User: The target is a DJ-1/PfpI domain-containing protein from Bacillus cereus, with this sequence: MSKIVVIITNMFEDSEYSKPVNAFKKAGHKIIRVGLKEGEVVKGKKKGTPVKIDKAVTDVSVEDFDALLIPGGYSPDKLRANEDAVKFTKEFAESGKPIFSICHGPQLLITADVLKGRKITGWKSIIQI
The starting design is a 63-residue minibinder: MIVLIFMFDGKTYAVYVKDGQIYVRPKDGLPEGDDPSLEEFEELAKNPPDLIAPLLEVLKELQ

Structure prediction before any mutation:
Amino acid sequence: MSKIVVIITNMFEDSEYSKPVNAFKKAGHKIIRVGLKEGEVVKGKKKGTPVKIDKAVTDVSVEDFDALLIPGGYSPDKLRANEDAVKFTKEFAESGKPIFSICHGPQLLITADVLKGRKITGWKSIIQI
Amino acid sequence: MIVLIFMFDGKTYAVYVKDGQIYVRPKDGLPEGDDPSLEEFEELAKNPPDLIAPLLEVLKELQ
């Protein structure tokens, strides 16, 4: 059993929260929802899926968790404007603990360009889905 | 196109699904030796650790 922190705020992509969270819970992992204000209910962008924030990002430490999940949508863009969310995410990356980031298309393409113009072009099918 | 970026065991994987296939790309800018090979991802996917197995199931559902 691992503790998985989900960093999330309003306008997340509903399925990019619900599906991985349900899969982790089914596997016996614990989900902790971290956002900007403890107790706030944030809503998904498409279906308005309600998610209650368990802890504010200012009240947690990387040492409290085993892995980080970042659902996509507009939530990551809103979180990028918050210095504490950015600091926590950077510290998580520096710890070497697992991070799972789910993105819809164009945002990741922009990120790939920031990585010295590298394009998402090479590929190999490893597992047919 | 849905992309999963994950860091695991000191490596960064960028995995995306297109037309029912999984593509793997090492993340540029990582320290030398941190880029996973396609063979390393294949081995990970064969016997996935407890944290990875649920994510592989999610990739099947998000396509």
């Amino acid at each position: 059993m691992s503790k998985i922190v989900v960093i999330i705020t309003n306008m997340f992509e509903d399925s990019e929260y619900s599906k991985p969270v349900n899969a982790f819970k089914k596997a016996g992992h614990k989900i902790i929802r971290v956002g900007l204000k403890e107790g706030e209910v944030v809503k998904g962008k498409k279906k308005g899926t309600p998610v209650k924030i368990d802890k504010a990002v200012t009240d947690v430490s990387v040492e409290d968790f085993d892995a980080l999940l970042i659902p996509g949508g507009y939530s990551p863009d809103k979180l990028r404007a918050n210095e504490d969310a950015v600091k926590f995410t950077k510290e998580f990356a520096e710890s070497g603990k697992p991070i799972f980031s789910i993105c819809h298309g164009p945002q990741l393409l922009i990120t790939a360009d920031v990585l010295k113009g590298r394009k998402i072009t090479g590929w190999k099918s490893i597992i047919q889905i | 196109m849905i992309v999963l970026i994950f860091m695991f065991d000191g490596k960064t994987y960028a995995v995306y699904v297109k037309d029912g296939q999984i593509y793997v790309r090492p993340k540029d800018g990582l320290p030398e030796g941190d880029d996973p090979s396609l063979e390393e991802f294949e081995e990970l996917a064969k016997n996935p650790p407890d944290l990875i197995a649920p994510l592989l199931e999610v990739l099947k559902e998000l396509q």
Where does it sit?

Reply: Its first strand pairs with the target's strand from Ile99 to Cys103, through backbone hydrogen bonds from binder Val3, Ile5 and Met7. Its second helix lies against target Lys19, Pro20, Ala23, Phe24 and Phe100, a largely nonpolar surface, and other parts reach the target's C-terminal stretch. All structures and binding outcomes here are computed, with nothing measured.

User: What happens to the binder with Phe6→Ala, Arg25→Tyr and Glu61→Gln together?

Reply: The mutant ranks worse than its parent, the best design so far, and has no reliable pose. In the parent, Phe6 rests on target Phe100, Arg25 sits near the like charge of target Arg118, and Glu61 has a backbone hydrogen bond with target Lys19. Losing the Phe6 ring may hurt, but the replacements cannot be judged separately.

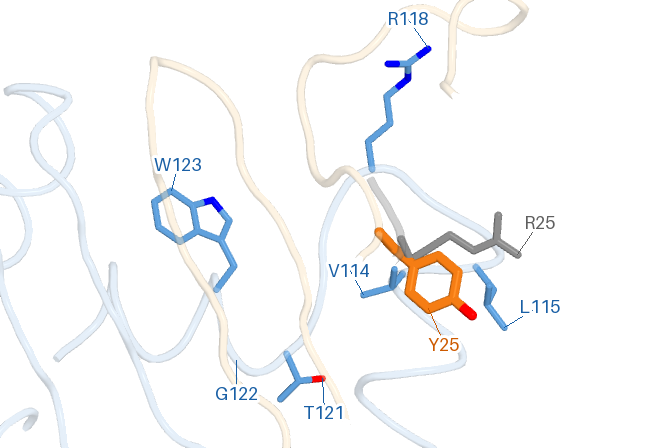
Arg25→Tyr near target Arg118 and Trp123, with the old side chain gray, the new one orange and target residues blue. Only one of the repeated predictions is pictured each time, with dashes for its possible hydrogen bonds; the discussion ignores those that don't recur across predictions.

User: And Ile2→His, Arg25→Leu and Pro54→Ile?

Reply: Predicted affinity rises sharply, and this becomes the parent. Ile2 only brushed target Ile102, Cys103 and His104, whereas His2 packs against target Glu16 and hydrogen-bonds to it. Leu25 removes the positive charge near target Arg118 and grazes Trp123. Ile54 covers target Ala23 and Phe24 as proline did, but can supply a helical backbone hydrogen bond. The pose shifts, bringing binder Leu51 onto target Phe24 and His29. Any of the three replacements could contribute.

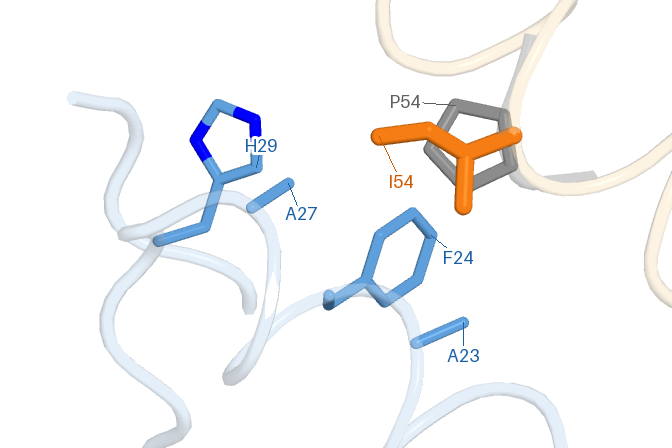
Pro54→Ile beside target Ala23, Phe24, Ala27 and His29.

User: What does Leu4→Val do in the first strand?

Reply: It is predicted to bind worse. Leu4 lightly touches target Phe100, Ser101 and Ile102, while the shorter valine settles on Ile102. The binder moves and its Leu55 leaves target Pro20, so the new packing may come at the helix's expense.

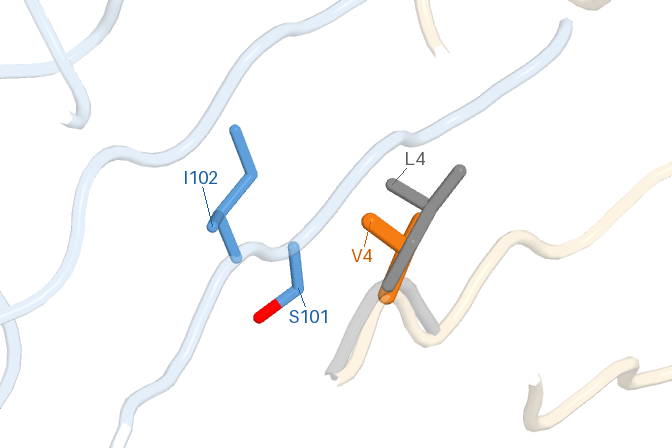
Leu4→Val by target Ser101 and Ile102, with the old binder overlaid on the new pose.

User: How about Ile54→Met in the second helix?

Reply: Predicted affinity falls. Methionine keeps target Phe24 but trades Ala23 for Ala27 and His29, and binder Leu51 loses target Ser2 as the pose changes. Compact, branched isoleucine probably fits this patch better than a long, flexible chain.

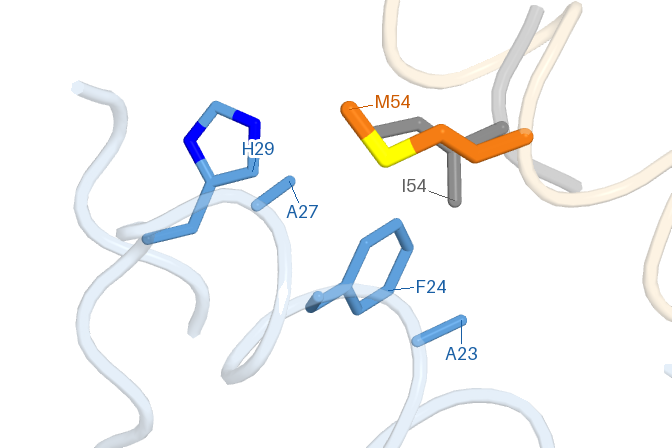
Ile54→Met among target Ala23, Phe24, Ala27 and His29, with the old binder overlaid on the new pose.

User: What about combining Ile5→His, Ile54→Phe and Leu62→Gln?

Reply: That ranks far worse, with no dependable pose to inspect. In the parent, Ile5 pairs with the backbone of target Ser101, Ile54 covers target Ala23 and Phe24, and Leu62 leans on target Lys19. Added polarity at 5 or 62, or added bulk at 54, could each be responsible.

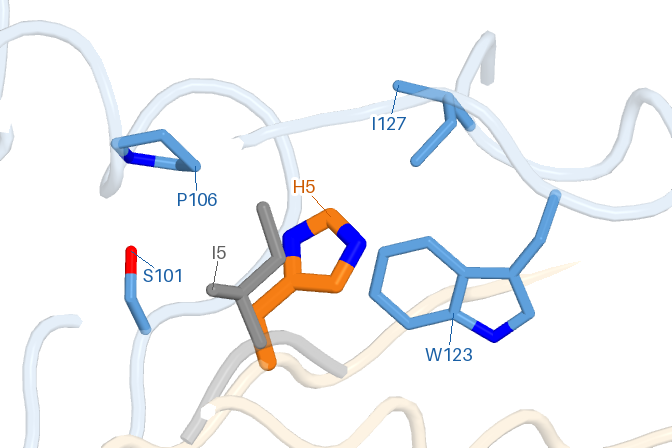
Ile5→His near target Ser101, Pro106, Trp123 and Ile127.

User: How does Val58→Asn fare, further along the helix?

Reply: Its predicted affinity is much lower. Both residues lie against target Lys19 and Pro20, and asparagine adds a hydrogen bond to the Lys19 backbone in a shifted pose. That bond probably fails to repay the cost of stripping water from an amide, which also favors helices poorly.

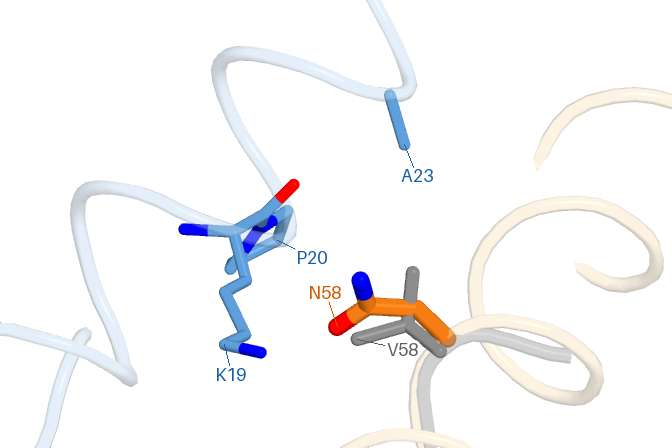
Val58→Asn by target Lys19, Pro20 and Ala23, with the old binder overlaid on the new pose.

User: And Leu55→Tyr?

Reply: The mutant is predicted to bind worse. Leu55 nestles among target Pro20, Phe24 and Phe100. Tyrosine keeps these and reaches Leu69, but the binder shifts, suggesting that the ring or its hydroxyl is awkward to accommodate.

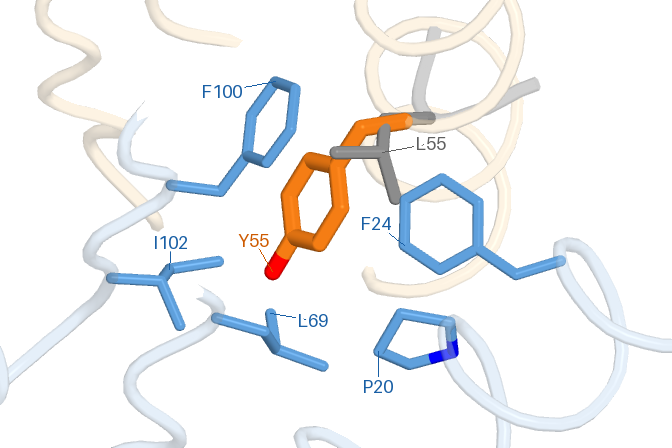
Leu55→Tyr among target Pro20, Phe24, Leu69 and Phe100.

User: What of Leu55→Phe, the same ring without the hydroxyl?

Reply: It also ranks worse than the parent. Phenylalanine keeps leucine's partners and adds target Leu69 and Ile102, yet the pose moves and binder His2 loses its hydrogen bond and packing with target Glu16. Since both rings do worse, bulk is the likelier problem.

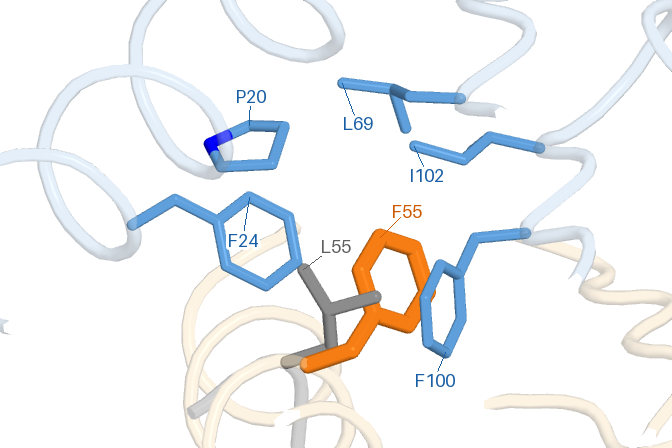
Leu55→Phe among target Pro20, Phe24, Leu69, Phe100 and Ile102.

User: What does Pro48→Tyr do in the loop before that helix?

Reply: Predicted affinity rises, and the replacement is carried forward. Pro48 has no lasting target contact, whereas tyrosine lies against target Pro98, and aromatic rings often stack well on proline. As the pose adjusts, binder Phe8 gains target Gly96 and Pro98, and binder Leu4 settles on target Phe100. This apparently outweighs losses that include the hydrogen bond from binder Asp50 to target His29.

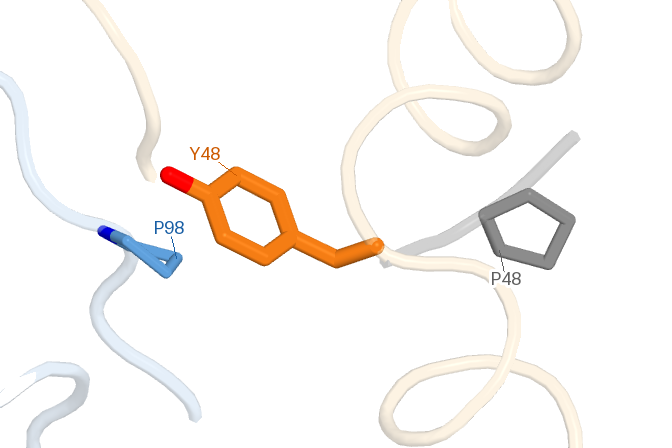
Pro48→Tyr beside target Pro98, with the old binder overlaid on the new pose.

User: And Asp50→Ser, at the start of the helix?

Reply: It is predicted to bind worse. Asp50 now only skims target His29, and serine forms a hydrogen bond to it, so the contacts do not explain the decline. The lost negative charge may matter.

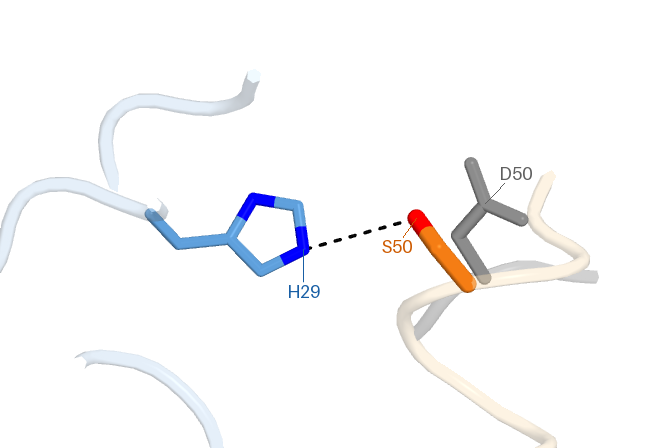
Asp50→Ser beside target His29.

User: What happens with Met1→Gly?

Reply: Predicted affinity is lower. Met1 brushes target Cys103, His104 and Gly105, while glycine makes no steady contact. The pose shifts, with binder Leu55 leaving target Pro20 and binder Val58 leaving target Ile102. Even a lightly touching terminus may help position the binder.

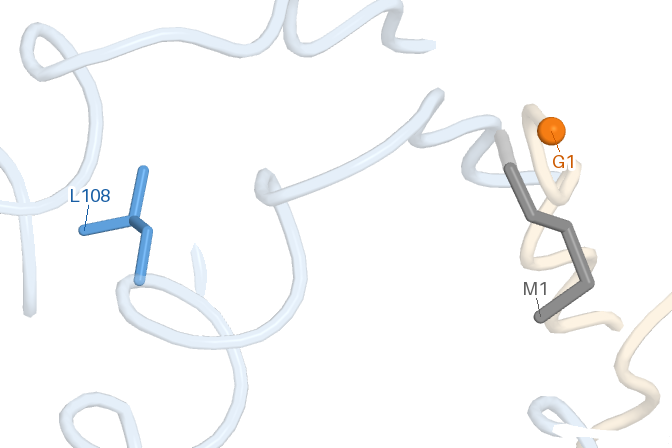
Met1→Gly near target Leu108.

User: How about Val3→Glu, Thr12→Val and Tyr13→Phe together?

Reply: They rank worse. Glu3 keeps the backbone bond to target Cys103 but loses valine's packing on target Leu108, and the pose moves. Binder positions 12 and 13 have no stable target contact before or after. A charge beside nonpolar Leu108 is a plausible cause, though it is not tested alone.

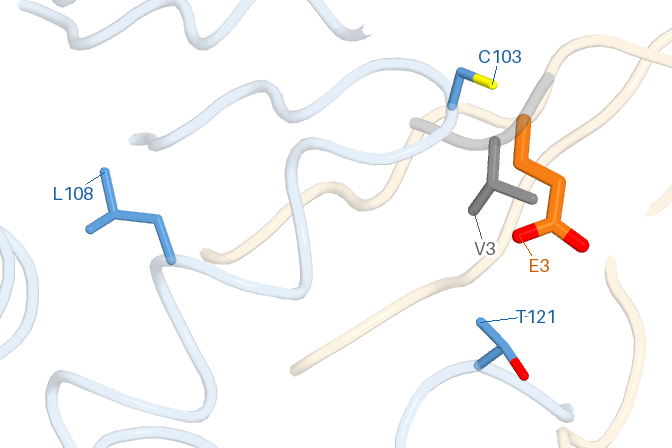
Val3→Glu near target Cys103, Leu108 and Thr121.

User: What about Asp50→Glu?

Reply: This is predicted to bind better and becomes the parent. The longer side chain grazes target Ala27 as well as His29. Binder Met7 gains target Ala93, while binder Leu55 loses target Pro20. These small changes explain little, but glutamate keeps the charge that serine removed and generally suits a helix, which may help.

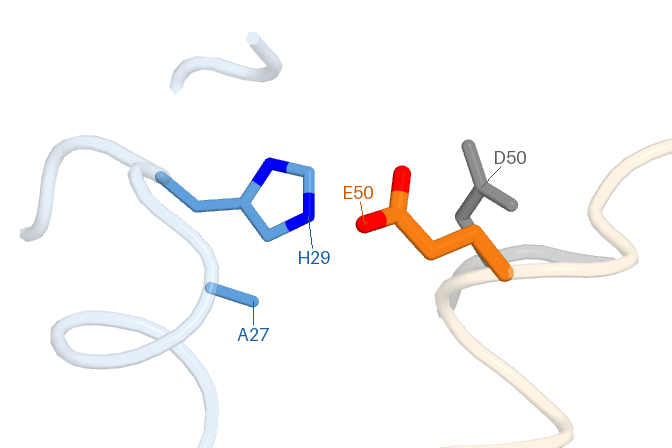
Asp50→Glu beside target Ala27 and His29.

User: And Ile52→Ala?

Reply: Predicted affinity falls steeply. Ile52 rests on target Phe100, whereas alanine contacts target Trp123 in an altered pose. Binder Ile5 loses target Leu108 and Thr111, and binder Met7 loses target Ala93. Isoleucine's bulk seems to brace both helix and strand in place.

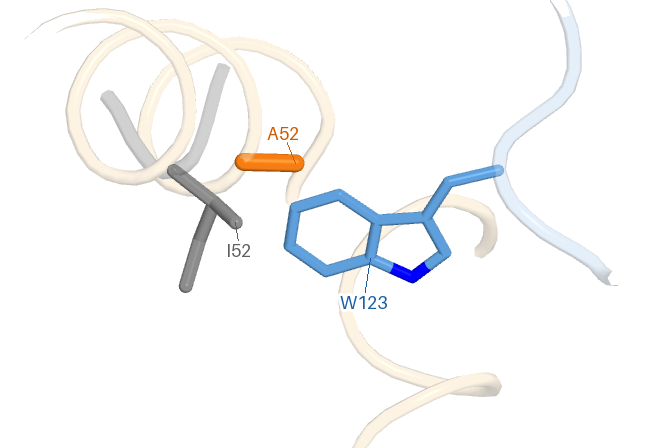
Ile52→Ala near target Trp123, with the old binder overlaid on the new pose.

User: Back in the first strand, what does Leu4→Phe do?

Reply: It ranks far worse. Leu4 packs against target Phe100, but the ring goes to Ile102, as valine did. The binder shifts, its His2 losing target Ile102 and its Ile5 losing target Leu108 and Thr111. With smaller and larger residues both doing worse, leucine's shape appears to matter.

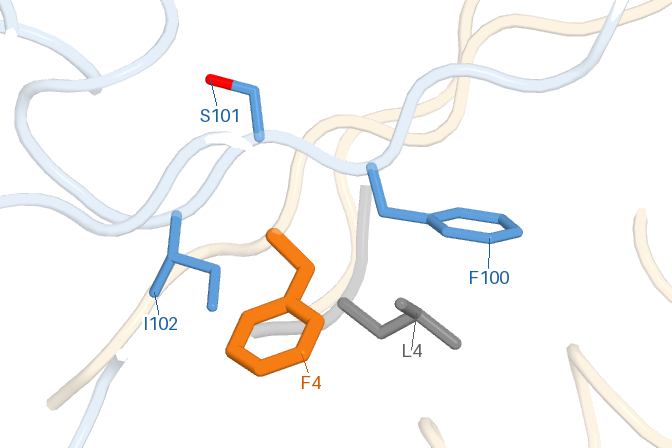
Leu4→Phe beside target Phe100, Ser101 and Ile102.

User: What about Gly33→Pro, in a loop?

Reply: Predicted affinity is about the same, so the parent stays. Neither residue holds a contact with the target. Binder Thr12 picks up target Trp123 without evident benefit, and the loop seems to tolerate the stiffer residue.

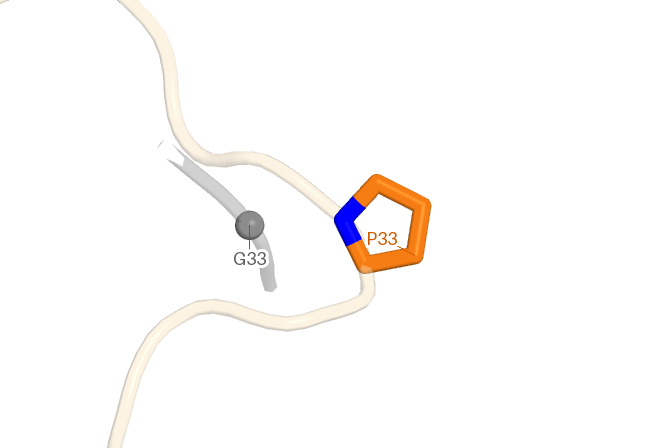
Gly33→Pro with no target residue close enough to draw, and the old binder overlaid on the new pose.

User: And Asp35→Phe in the same loop?

Reply: The mutant is predicted to bind much worse. Neither side chain steadily touches the target, so direct contacts offer no explanation. The pose does change, and binder Ile5 loses target Leu108 and Thr111. Aspartate may support the loop's shape.

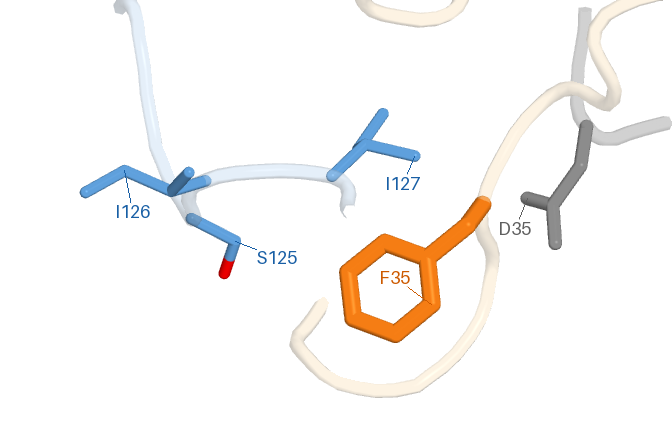
Asp35→Phe near target Ser125, Ile126 and Ile127.

User: How does Phe6→Leu fare?

Reply: Predicted affinity is lower. Leucine still meets target Phe100, but the pose shifts, taking binder Ile5 off target Leu108 and Thr111 and binder Met7 off target Leu115. The broader aromatic ring probably seats the strand better.

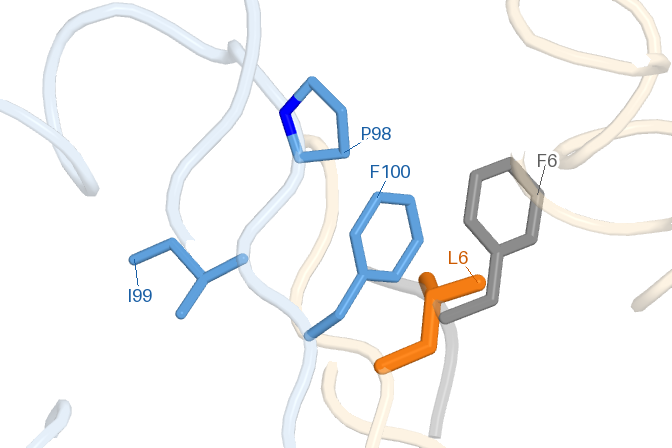
Phe6→Leu beside target Pro98, Ile99 and Phe100.

User: And Leu59→Ala in the second helix?

Reply: It ranks far worse. Leu59 makes only glancing contact with target Ile102, and alanine has no steady partner. The binder repositions, its His2 losing target Ile102 and its Ile5 losing target Leu108 and Thr111. So large an effect suggests that leucine also supports the binder's own packing.

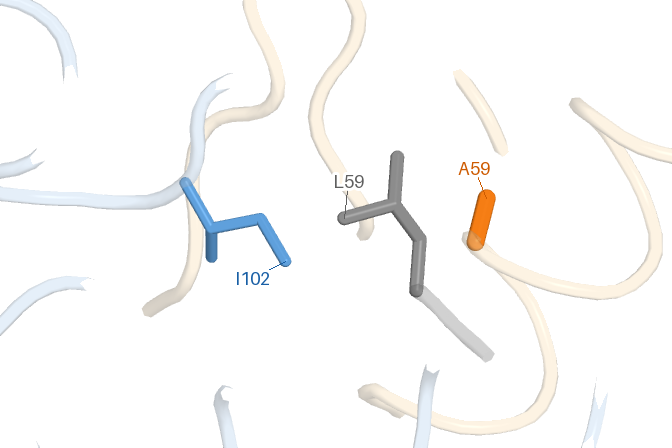
Leu59→Ala near target Ile102.

User: Which design is best overall?

Reply: The one carrying Ile2→His, Arg25→Leu, Pro48→Tyr, Asp50→Glu and Pro54→Ile. It is predicted to bind far better than the start, and its interface is modelled with confidence.
Its sequence is: MHVLIFMFDGKTYAVYVKDGQIYVLPKDGLPEGDDPSLEEFEELAKNYPELIAILLEVLKELQ

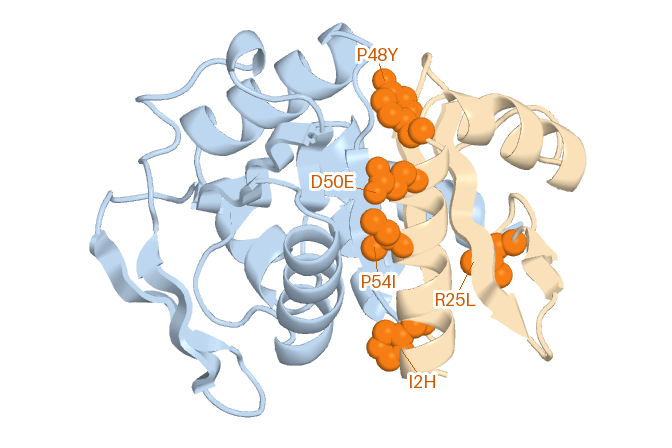
The final complex, with the target pale blue, the binder pale orange and side chains that differ from the start as orange spheres.

User: What does this target want from a binder?

Reply: The predictions favor a strand paired with target Ile99, Ser101 and Cys103, with nonpolar side chains on both faces. On one face, binder Val3, Ile5 and Met7 cover a patch including target Leu108, Thr111 and Leu115. On the other, leucine at 4 and phenylalanine at 6 meet target Phe100. Binder Phe8 and Tyr48 put rings on target Pro98, and binder His2 offers a hydrogen bond to target Glu16, though its benefit is never isolated.

On the helix, the predictions favor medium-sized aliphatic residues. Binder Leu51, Ile52, Ile54, Leu55 and Val58 cover target Pro20, Ala23, Phe24 and Phe100, with Leu59 in likely support and glutamate preferred at 50.

They argue against rings at binder positions 4, 35 and 55, methionine at 54, asparagine at 58, and trimming positions 1, 4, 6, 52 or 59. An extra contact or hydrogen bond is no guarantee of higher predicted affinity, especially when it displaces the strand and helix from their nonpolar patches.